Nanobody design against a DUF3883 domain-containing protein from Limosilactobacillus reuteri

Target sequence: MTGLQGEHFVMKYERNQLKGYKKLQHKIEQVSVTKGDGLGFDVLSFNTDGSEKHIEVKTTTDKKNTPFHISQNELLYSKEESSSYWLYRVYDLNGDPKIKKYHGNLENYFSFTPTSYISSEKETR

Starting nanobody, numbered sequentially along the chain: QVQLVESGGGSVQAGGSLRLSCAASGYLSDIALVAWFRQAPGKGDERVAVIFTRSGITNYADSVKGRFTISQDNAKNTVYLQMNSLKPEDTALYYCASVGRGTRPGGGVNWGQGTQVTVSS

All structures and binding effects described here were predicted by a model, and none is an experimental finding.

Step 1. G102L replaced a glycine in the binder's CDR3 with leucine. The starting design, which served as the first template, had no reliable pose, so G102 had no assignable partners. The mutant underperformed in silico and was dropped. It could not be placed reliably either, leaving no contacts to explain the result.

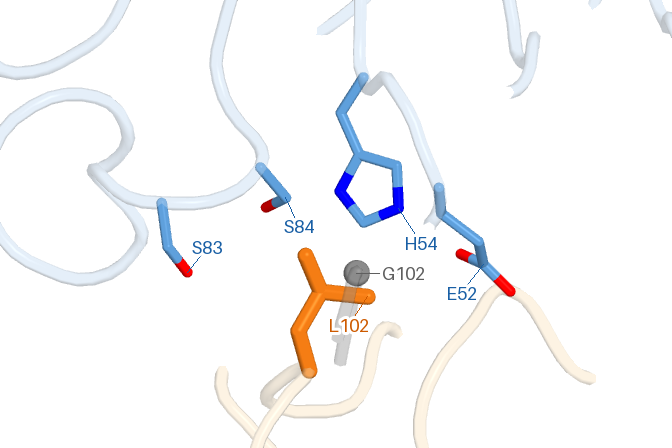
G102L near target E52, H54, S83 and S84, with the old side chain gray, the new one orange and target residues blue. Each close-up shows one of several predicted models, with close polar atoms joined by dashes; some don't hold up in repeat predictions, and the text doesn't count them.

Step 2. A97Y put a large aromatic ring at the base of CDR3, where the alanine's contacts were likewise unknown. The predicted effect was negative, and A97 stayed. The pose remained uncertain, so the cause could not be traced.

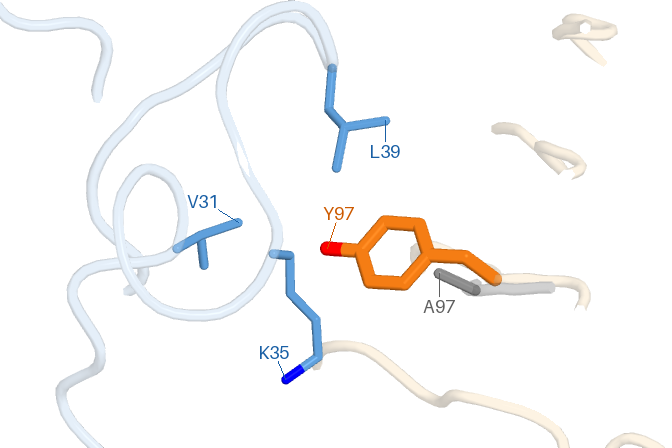
A97Y with target V31, K35 and L39.

Step 3. T103R introduced a long, positive side chain into CDR3 of the still unplaced template. Predicted affinity rose, and this design became the template. A credible pose emerged, with R103 forming a salt bridge to target D49 and lying against G50 and S51 of the adjoining strand. Arginine's reach and charge probably helped settle the loop on this acidic edge.

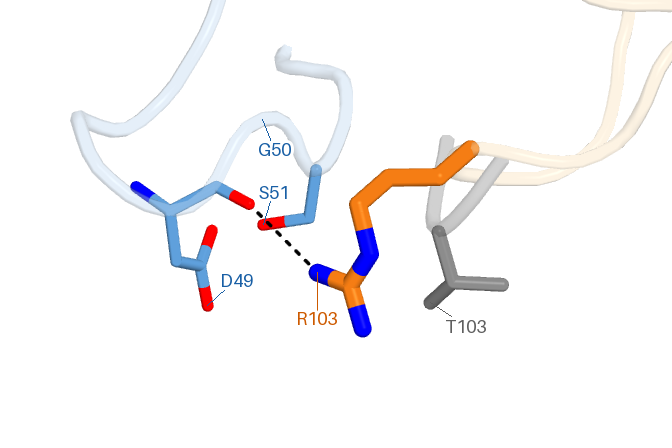
T103R with target D49, G50 and S51, the old binder overlaid on the new pose.

Step 4. V50T exchanged a methyl group for a hydroxyl in CDR2, where valine only grazed target N73. The mutant was far superior by the score and was carried forward. T50 also just grazed N73. Elsewhere, binder R54 gained a hydrogen bond to the backbone of target E80, while binder R47 lost its hydrogen bond to N73 and R103 its salt bridge to D49. A polar group may suit the neighboring asparagine, but these contacts did not explain so large a gain.

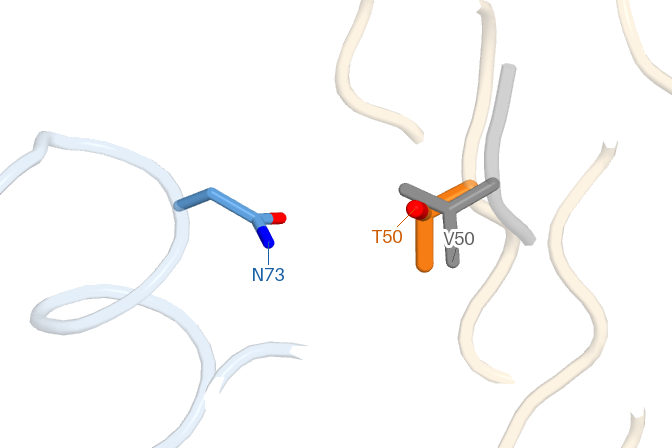
V50T beside target N73.

Step 5. I31L in CDR1 was combined with I57A in CDR2. Binder I31 had no persistent target contact, while I57 rested on L76 of the target helix. The pair outperformed the template in silico, and both mutations were kept. L31 stayed out of steady contact, A57 now lay against target E80, and binder R101 lost a salt bridge to target E81. A smaller residue at 57 may have let CDR2 sit closer to the helix, although neither mutation was tested alone.

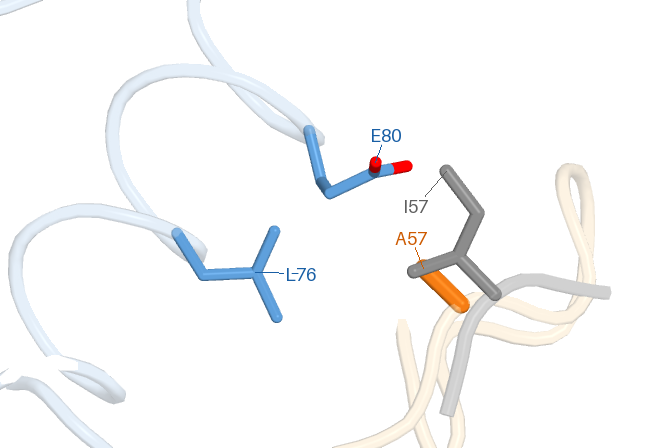
I57A with target L76 and E80.

Step 6. F52L removed a CDR2 ring that touched target L76, Y77, E80 and E81. Predicted affinity fell sharply, so F52 was retained. Leucine reached the first three but missed E81. Binder R47 lost its hydrogen bond to the G38 backbone and its contact with N73, and A57 left E80. New contacts from binder A32, L33 and F37 did not compensate. The broad, flat ring probably seated the binder on the helix in a way leucine could not.

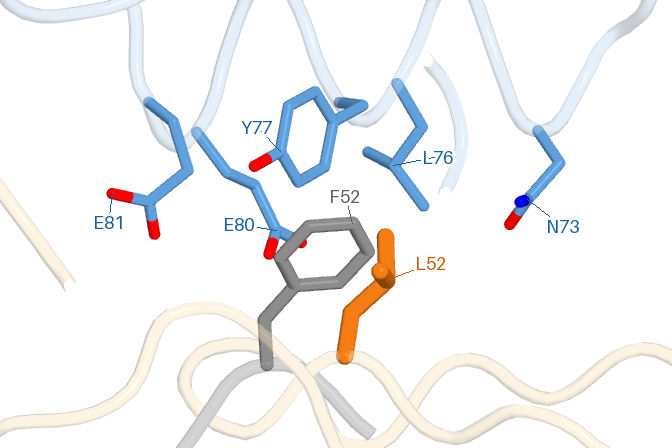
F52L with target N73, L76, Y77, E80 and E81.

Step 7. R103G stripped away the CDR3 arginine, which now hydrogen-bonded to the backbone of target D49 and lay along G50 and S51. By the model, the mutant was less likely to bind, and R103 stayed. Glycine made no lasting contact, and the backbone hydrogen bond between binder G102 and target E52 disappeared, though the R101–E81 salt bridge returned. Arginine apparently helped hold its neighbor against the strand as well.

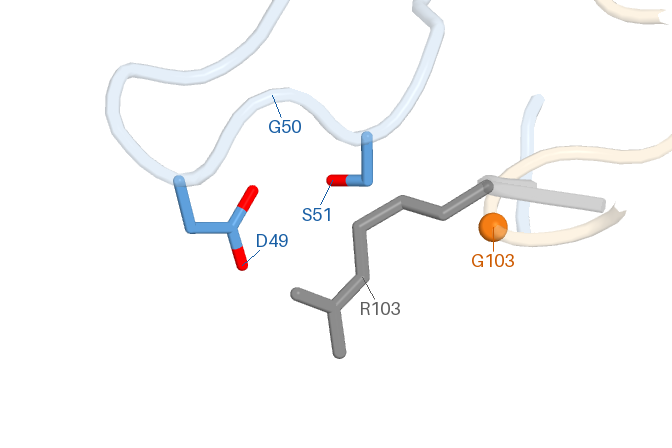
R103G with target D49, G50 and S51.

Step 8. N59R lengthened a CDR2 residue that sat against target N73. The result was inferior by the score and was set aside. R59 hydrogen-bonded to Q72 and N73 and touched L76, but binder R47 lost contact with N73, and A57 with E80. The longer side chain may have won its bonds by displacing its neighbors from the helix.

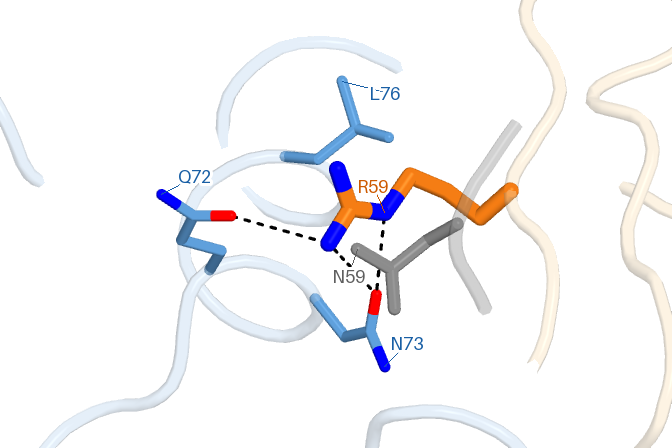
N59R with target Q72, N73 and L76.

Step 9. V99A trimmed a CDR3 valine that touched target L39, F41 and H54. Predicted affinity was essentially unchanged, and the template kept valine. Alanine retained only the F41 contact, suggesting that the other two contributed little at this position.

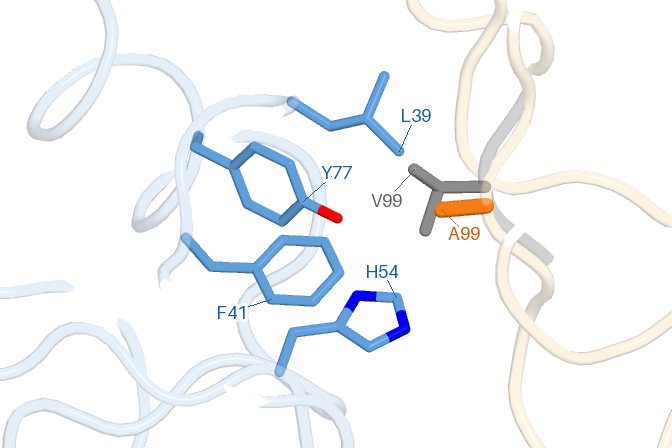
V99A with target L39, F41, H54 and Y77.

Step 10. N59E placed a negative charge on the CDR2 residue touching target N73. The predicted effect was strongly negative, and N59 remained. Glutamate still touched N73 and the R101–E81 salt bridge formed, but the A57–E80 contact and the G102–E52 hydrogen bond were lost. Since arginine had also done worse, a compact, neutral residue seemed to fit best. Repulsion from the acidic target surface may have added to glutamate's penalty.

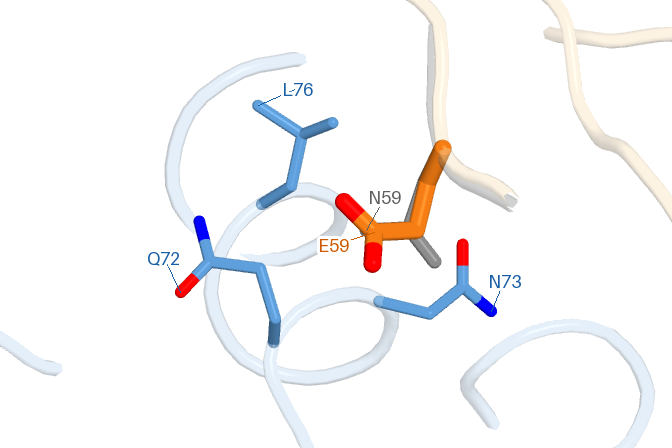
N59E with target Q72, N73 and L76.

Step 11. G107A added a methyl group to a CDR3 glycine that brushed target E52. This design underperformed in silico and was discarded. Alanine was just as marginal a contact, but the G102–E52 hydrogen bond and the A57–E80 contact vanished, while R101 paired with E81. The loop may have needed glycine's backbone freedom to meet the strand.

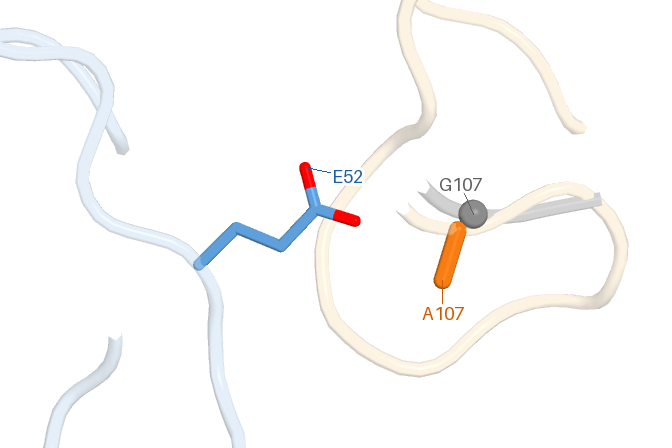
G107A beside target E52.

Step 12. A57Y in CDR2 came with G102S in CDR3. Binder A57 had touched target E80, and G102 had made the backbone hydrogen bond to E52. The double mutant was much less likely to bind, by the model, and neither change was kept. Y57 lay on L76 instead, and S102 only skimmed S51, E52 and S84. Binder F52 lost E81 and V99 lost H54, although R101 and R103 gained salt bridges to E81 and D49. Added bulk may have disturbed either loop, and the two effects could not be separated.

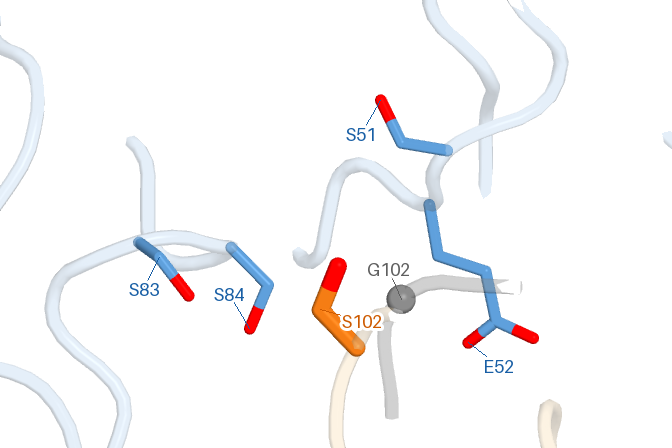
G102S with target S51, E52, S83 and S84.

Step 13. G100A altered a CDR3 glycine in light contact with target E52 and H54. Predicted affinity fell, so G100 was kept. Alanine touched the same pair just as lightly. Binder P105 took over the contact with target G50 from R103, V99 left H54, and A57 left E80. Even one methyl group apparently shifted the loop.

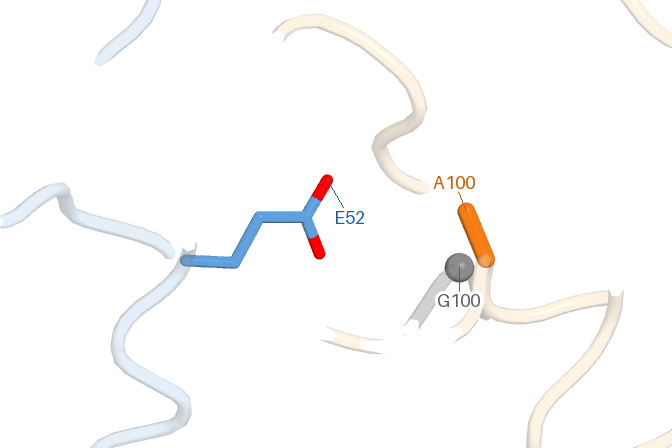
G100A beside target E52.

Step 14. V99I and R101K made two conservative changes in CDR3, where V99 touched target L39, F41 and H54 and R101 rested against E81. Together they were far inferior by the score, and both were dropped. I99 kept only F41, K101 formed a salt bridge to E81, and A57 lost E80. Alanine at 99 had shed the same contacts at no clear cost, so isoleucine's bulk or the loss of arginine was a likelier cause, though neither was isolated.

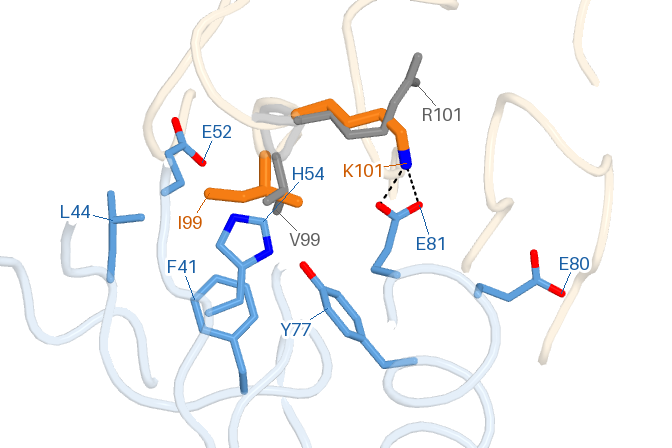
V99I and R101K with target F41, L44, E52, H54, Y77, E80 and E81.

Step 15. R104S removed a CDR3 arginine that had no consistent target partner. The predicted effect was about neutral, and the template was left as it was. Serine found no partner either, while R101 paired with E81. Unlike at 103, arginine here seemed dispensable, probably because it lay off the interface.

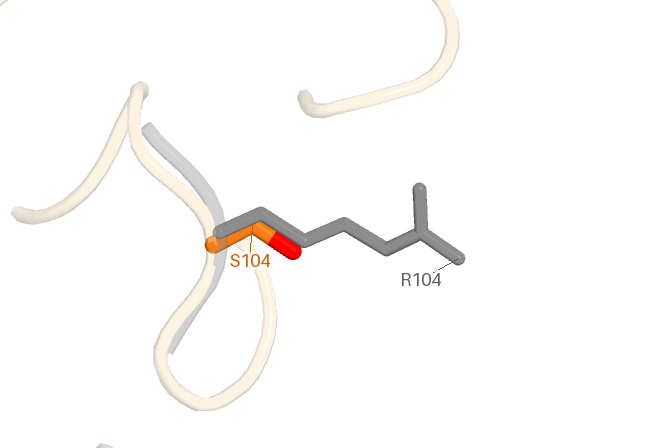
R104S, with no target residue near enough to be drawn.

Step 16. A35E in CDR1 was paired with F52Y in CDR2. Binder A35 had grazed target L39, and F52 had covered L76, Y77, E80 and E81. Predicted affinity fell steeply, and the pair was rejected. The complex no longer had a reliable pose. A charge beside hydrophobic L39 or an extra hydroxyl against the helix could have been responsible, but the step did not distinguish them.

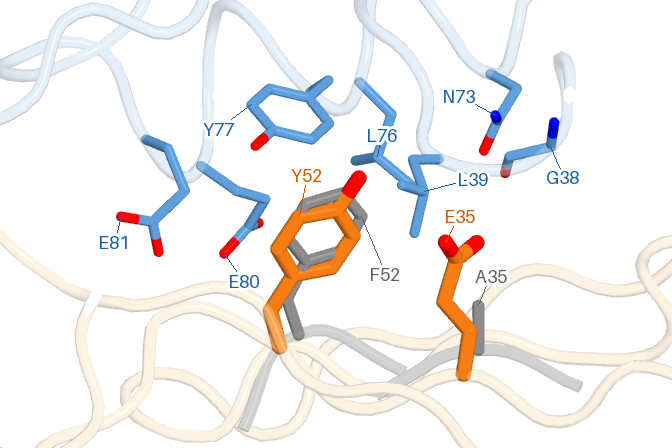
F52Y and A35E with target G38, L39, N73, L76, Y77, E80 and E81.

The best design overall was the template from step 5, carrying I31L, V50T, I57A and T103R. It was far superior to the start by the score, and its interface was predicted with confidence.

Final sequence: QVQLVESGGGSVQAGGSLRLSCAASGYLSDLALVAWFRQAPGKGDERVATIFTRSGATNYADSVKGRFTISQDNAKNTVYLQMNSLKPEDTALYYCASVGRGRRPGGGVNWGQGTQVTVSS

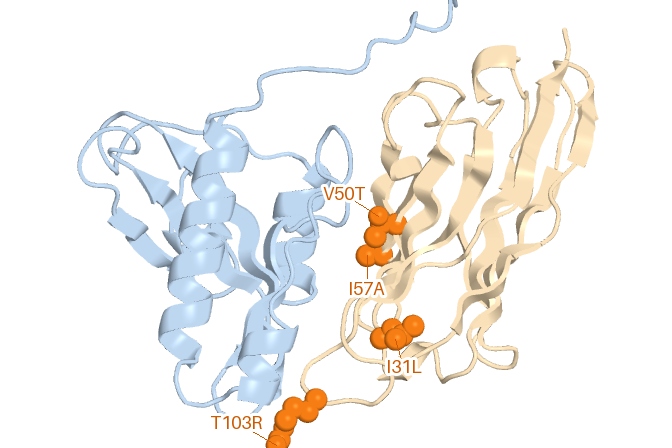
The final complex, with the target pale blue, the binder pale orange and side chains that differ from the start as orange spheres.

The predictions favored a binder that engaged three parts of this target. On the helix, they favored phenylalanine at binder 52 across L76, Y77, E80 and adjoining E81, compact, neutral asparagine at 59 against N73, and threonine at 50. Alanine at 57 also did well, though only ever tested alongside I31L. Along target D49 to E52, they favored arginine at 103 and a glycine-rich CDR3, with the backbones of G102 and G108 hydrogen-bonded to E52. Around target L39, the model placed hydrophobic binder F37, V109 and W111, with R47 forming a salt bridge to D37, but these framework and loop residues were never varied.

Alanine at 99 and serine at 104 were tolerated. The predictions argued against leucine at 52, either charged residue tried at 59, and side chains on glycines 100, 102 and 107. Extra polar bonds were a poor guide on their own, since the R101–E81 salt bridge appeared in several designs whose predicted affinity fell.